The target was the thiol:disulfide interchange protein DsbD N-terminal domain-containing protein from a Flavobacteriales bacterium.

Target sequence: MFAILPLLGLLSVSPDASPASWTFSARTLPNGQVSIELVATLEKGWHLYATELPSDQGPVPTSFRFEPSKAYEVVGKLVEPDPVVGYDINFGMVVRHHSGTPRFELIIDPVAKGPFLVEGEVEYMVCNEKTCLPPVAVPFSIRVTPHAK

Starting minibinder: GMNAKEALKEFKEFLEEAIEKYGLPEDVAKRIKKAFKKMLKKVEKGGGSLEELIREFFQDFIKILPPEQRRPIMKEFRDFRPVLVALLQ

All structures and binding effects described here were predicted by computation, not measured.

The first candidate, Q59→L/R78→Y, brought a large predicted loss. The binder's Q59 had hydrogen-bonded to target T131 and the C132 backbone, while its R78 formed a salt bridge with target E123. Leucine's side chain cannot hydrogen-bond and tyrosine is uncharged, which may explain why no reliable binding arrangement emerged.

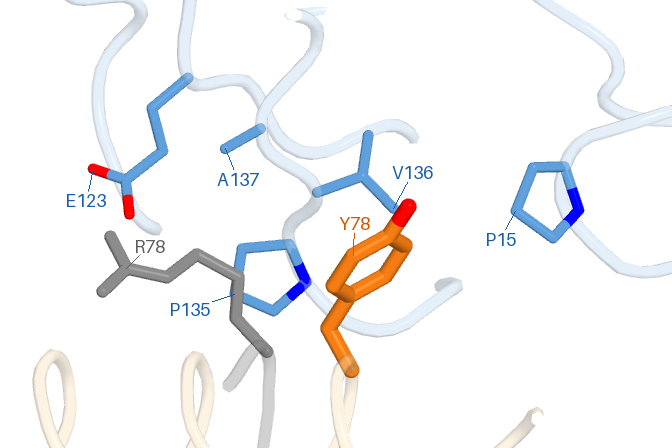
R78→Y near target E123, P135 and V136, with the old side chain gray, the new one orange and target residues blue. Dashes in these pictures mark polar contacts in a single prediction; only those that persist from model to model count as bonds in the text.

M74→I/F77→L also caused a large predicted loss. Isoleucine kept methionine's contacts with target F91, M125 and P135 but missed P59 and V60, and leucine only grazed target P134, where phenylalanine had rested. Hydrophobic character alone was apparently not enough.

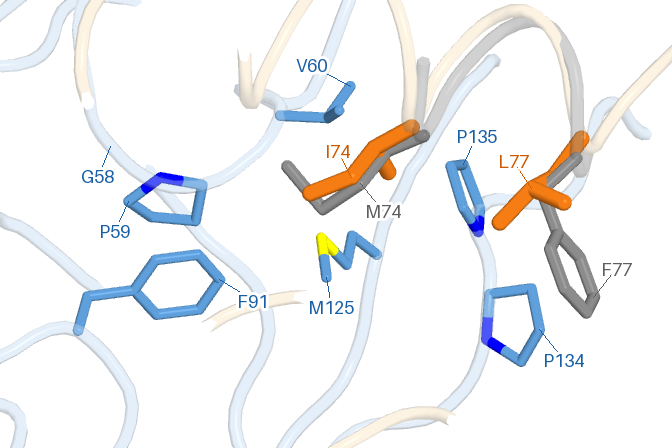
M74→I/F77→L among target P59, V60, F91, M125, P134 and P135.

With A4→R/K5→R/R71→K/K75→T, the predicted loss was again large. Binder A4 and K5 had made no lasting contact, but R71 had hydrogen-bonded to the target backbone at S55 and P59, and K75 had paired with target E123. Disturbing those polar interactions may be why the binder could no longer be placed reliably.

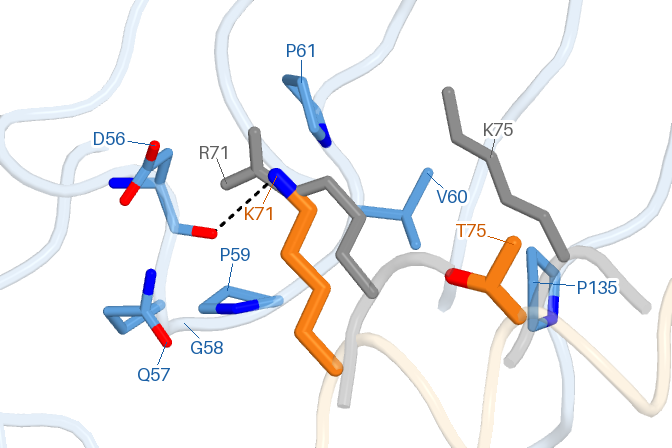
R71→K/K75→T beside the target loop from D56 to P61.

E51→F/R78→Q produced a predicted loss. It removed a negative charge near target D16, but also traded position 78's salt bridge with target E123 for a hydrogen bond. Any relief from repulsion seemed insufficient to compensate.

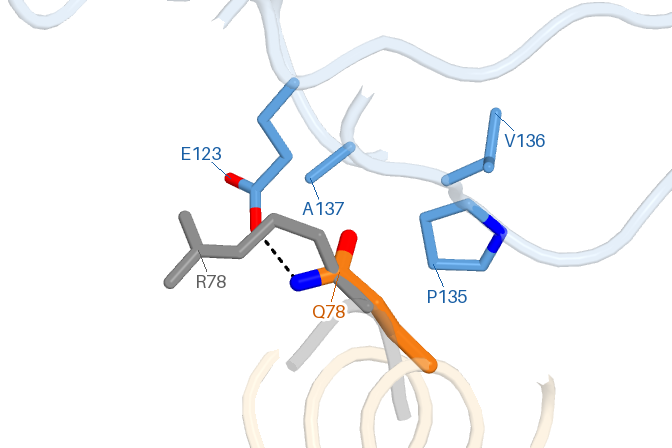
R78→Q with target E123, P135, V136 and A137.

R81→Y/L87→I delivered a predicted gain and became the working design. Y81 settled against target P134, whereas arginine had found no stable partner, and position 87 stayed out of the interface. Aromatic rings sit well on proline, a plausible explanation, though neither mutation was tested alone.

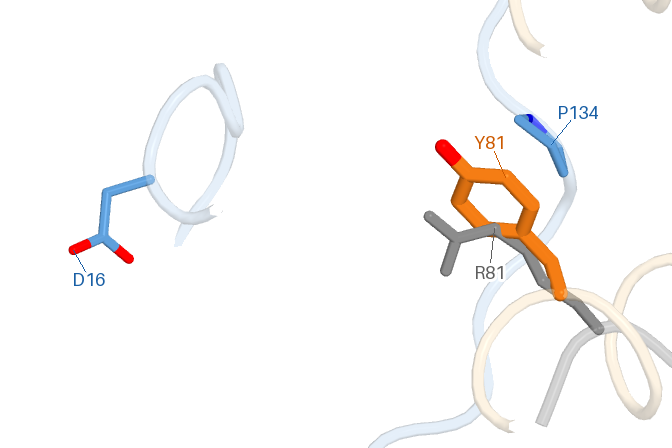
R81→Y near target D16 and P134.

E6→K/E52→D/K75→R/E76→D added a predicted gain, and all four mutations joined the working design. R75 preserved lysine's contact with target V60 and salt bridge with E123, while the other new residues had no consistent partners. Elsewhere, binder L8 met target L11, and binder G48 and L50 formed backbone hydrogen bonds with target S12. This new patch may have outweighed lost contacts at binder F58 and Q59, but how the mutations produced it was unclear.

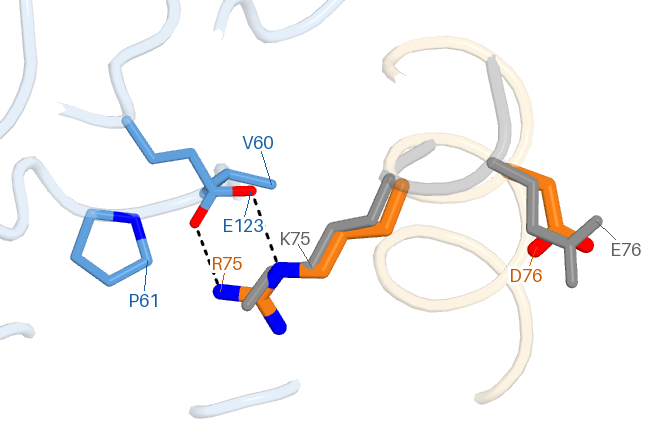
K75→R/E76→D with target V60, P61 and E123.

A large predicted loss followed R75→F/R78→L. The arginines had formed salt bridges with target E123, and their hydrophobic replacements offered that acid no countercharge. That probably explains why no convincing complex was found.

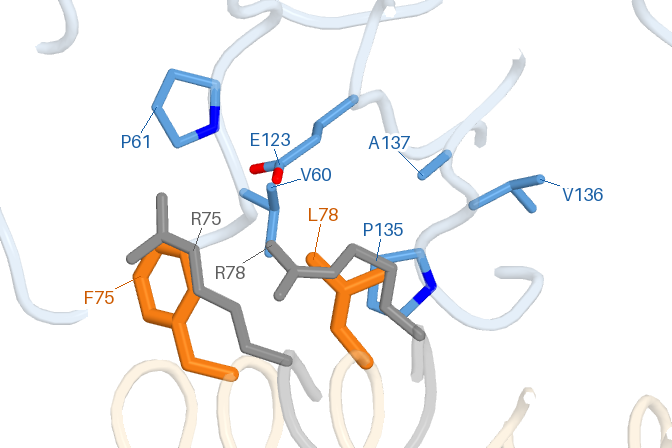
R75→F/R78→L near target V60, E123, P135 and V136.

V43→F/F58→V/P67→E/V85→I suffered a large predicted loss, leaving the binder's placement uncertain. F58 had covered target C132, L133 and P134, a surface valine is probably too small to span. However, P67 had touched target Q57, V85 had met target V13, and V43 had brushed target L7, so the blame could be shared.

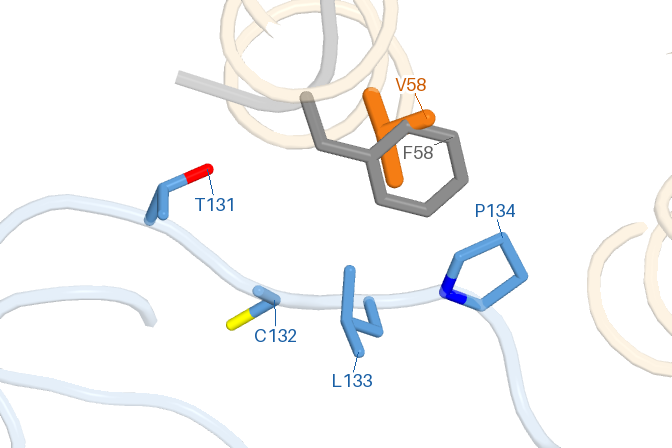
F58→V against target T131, C132, L133 and P134.

A18→V/Q59→F came out as a predicted loss. Position 18 remained outside the interface, while F59 lay against target N90, K130 and T131 without the earlier backbone hydrogen bond to T131. The binder shifted and shed contacts with target L11 and S12, perhaps to accommodate the ring.

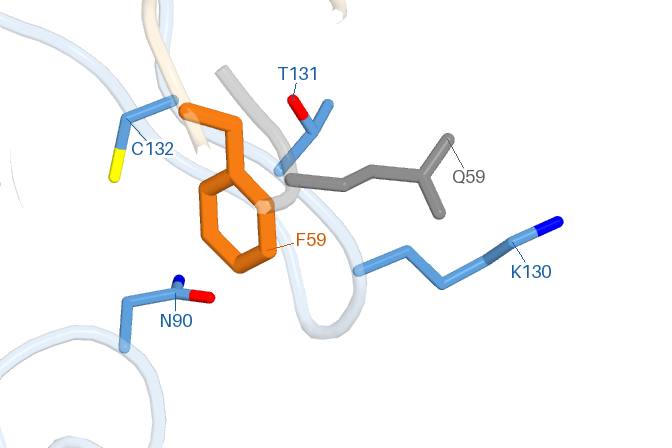
Q59→F beside target N90, K130, T131 and C132.

For E44→A/R55→A/K63→A/R71→T, the predicted loss was large. R55 had hydrogen-bonded to the target's A17 backbone and lain along W46, T131 and L133, whereas alanine hardly reached the surface. In the shifted complex, T71 still hydrogen-bonded to the target backbone but lost arginine's packing against target D56 and P61. Binder E44 and K63 had been peripheral, making the missing arginines the likelier cause.

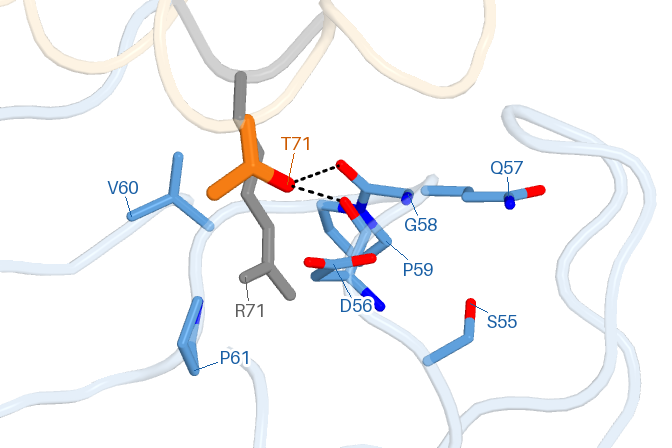
R71→T at the target loop from S55 to P61.

I62→V/P67→L/R75→Q/L88→Y led to a large predicted loss. L67 still met target Q57, but the binder moved, V62 lost target C132, and Y88 gave up leucine's contacts with target L11 and V13. Q75 offered target E123 a hydrogen bond in place of a salt bridge, so both packing and charge may have contributed.

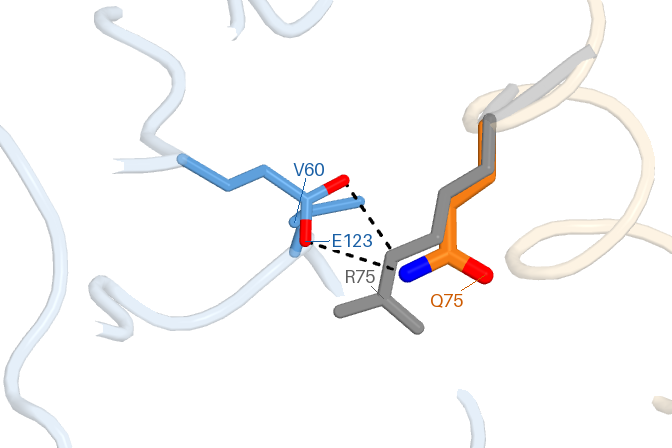
R75→Q near target V60 and E123, with the old binder overlaid on the new pose.

A4→V/G48→M registered a predicted loss. A4 had nestled against target L11, and G48 had bonded backbone to backbone with target S12. Neither contact survived as the binder shifted, suggesting little room for larger side chains in this patch.

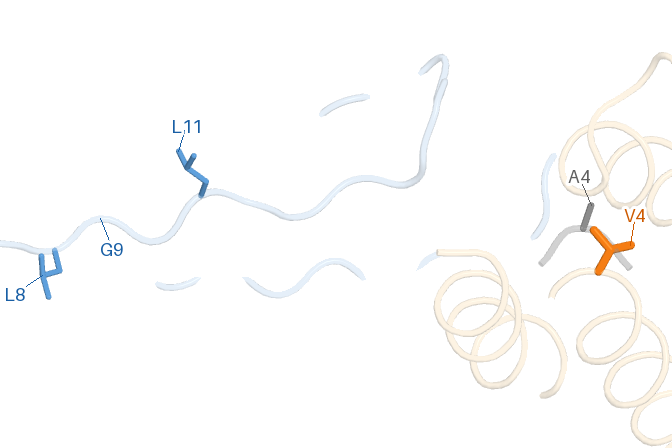
A4→V with target L8, G9 and L11.

G48→K/R70→Q/M74→I/R75→K resulted in a large predicted loss. K75 retained the salt bridge to target E123, and I74 even added contacts with target V60 and F91. But K48 lost the backbone bond to target S12, and Q70 exchanged arginine's hydrogen bonds to the target's Q57 and F91 backbone for bonding to G58. The extra packing apparently could not make up for this.

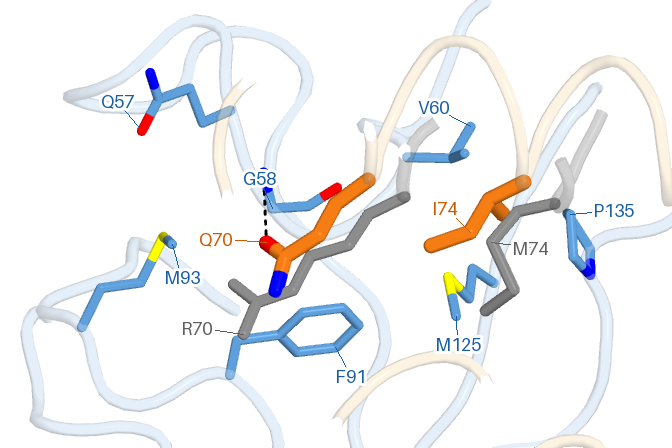
R70→Q/M74→I among target Q57, G58, V60, F91 and M125.

The outcome of L8→Q/R70→L/M74→V/R78→K was a predicted loss. V74 and K78 kept their predecessors' partners, although the binder moved. Polar Q8 let go of target L11, and nonpolar L70 could not reproduce arginine's hydrogen bonds to the target backbone, making these the likelier culprits.

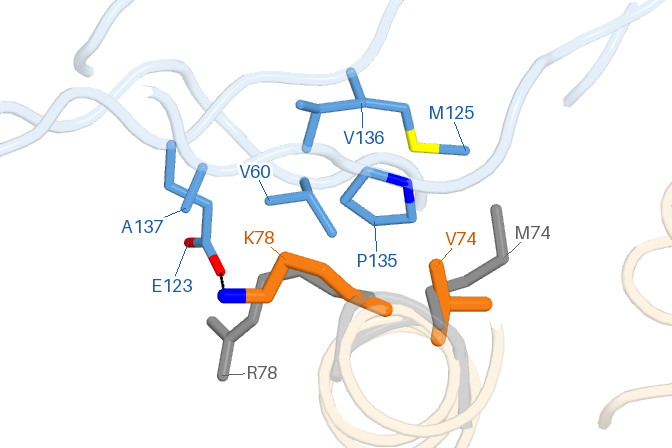
M74→V/R78→K with target E123, M125, P135 and V136.

A4→V/E51→Q/Q59→E/E68→D gave a predicted loss. V4 again lost target L11, Q51 dropped the hydrogen bond to the target's S14 backbone, and E59 touched target T131 without hydrogen-bonding. Position 68 stayed marginal. Loosening along target L11 to S14 may have been responsible.

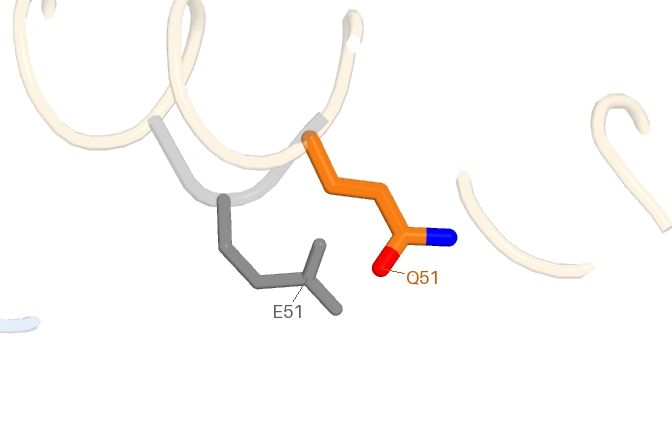
E51→Q, with the old binder overlaid on the new pose and no target residue close enough to draw.

D52→E/D60→E yielded a predicted loss. Neither position held a lasting target contact before or after, and both kept their charge. Hydrogen bonds to target S12, S14 and A17 disappeared elsewhere, but the local contacts did not explain why.

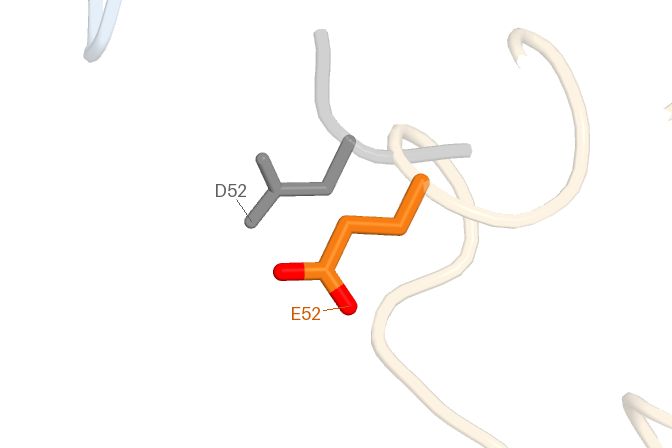
D52→E, with no target residue near enough to show.

G48→A/E51→R/E68→I/Y81→R returned a predicted loss. A48 lost the backbone bond to target S12, R51 lost the bond to target S14, and R81 gave up what had become a faint contact with target P134. Position 68 still only skimmed target Q57. The binder shifted, consistent with a preference for glycine at 48, though that position never changed alone.

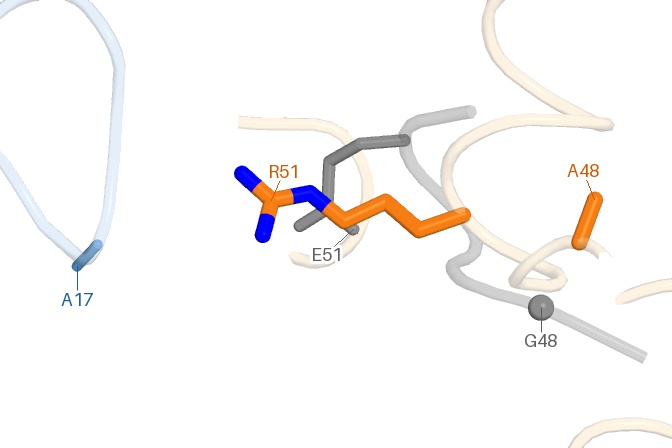
G48→A/E51→R near target A17, with the old binder overlaid on the new pose.

The best design overall was the sixth candidate, which carried E6→K/E52→D/K75→R/E76→D/R81→Y/L87→I. It showed a large predicted gain over the start, with a confidently modelled interface.

Final sequence: GMNAKKALKEFKEFLEEAIEKYGLPEDVAKRIKKAFKKMLKKVEKGGGSLEDLIREFFQDFIKILPPEQRRPIMRDFRDFYPVLVAILQ

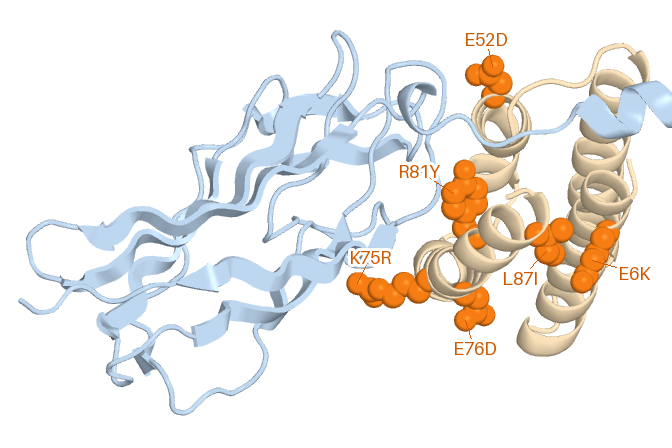
The final complex, with the target pale blue, the binder pale orange and side chains that differ from the start as orange spheres.

The predictions favored a hydrophobic center, with binder I54, F58, I62, M74 and F77 covering target F91, M125 and C132 through P135, possibly helped by tyrosine at binder position 81. Around it, they favored long, positive side chains: binder R75 and R78 pairing with target E123, and binder R55, R70 and R71 hydrogen-bonding to the target backbone. Glutamine seemed to suit binder position 59, beside target T131.

They also favored a grip on target L11 through S14, supplied by the binder's small A4, aliphatic L8, L53, V85 and L88, the G48 and L50 backbone, and acidic E51. Because mutations always came in groups, individual preferences remain inferences. On that evidence, the changes to avoid were removing positive charge beside target E123, shrinking the central hydrophobic residues, replacing the backbone-binding arginines, and adding bulk at binder positions 4 and 48.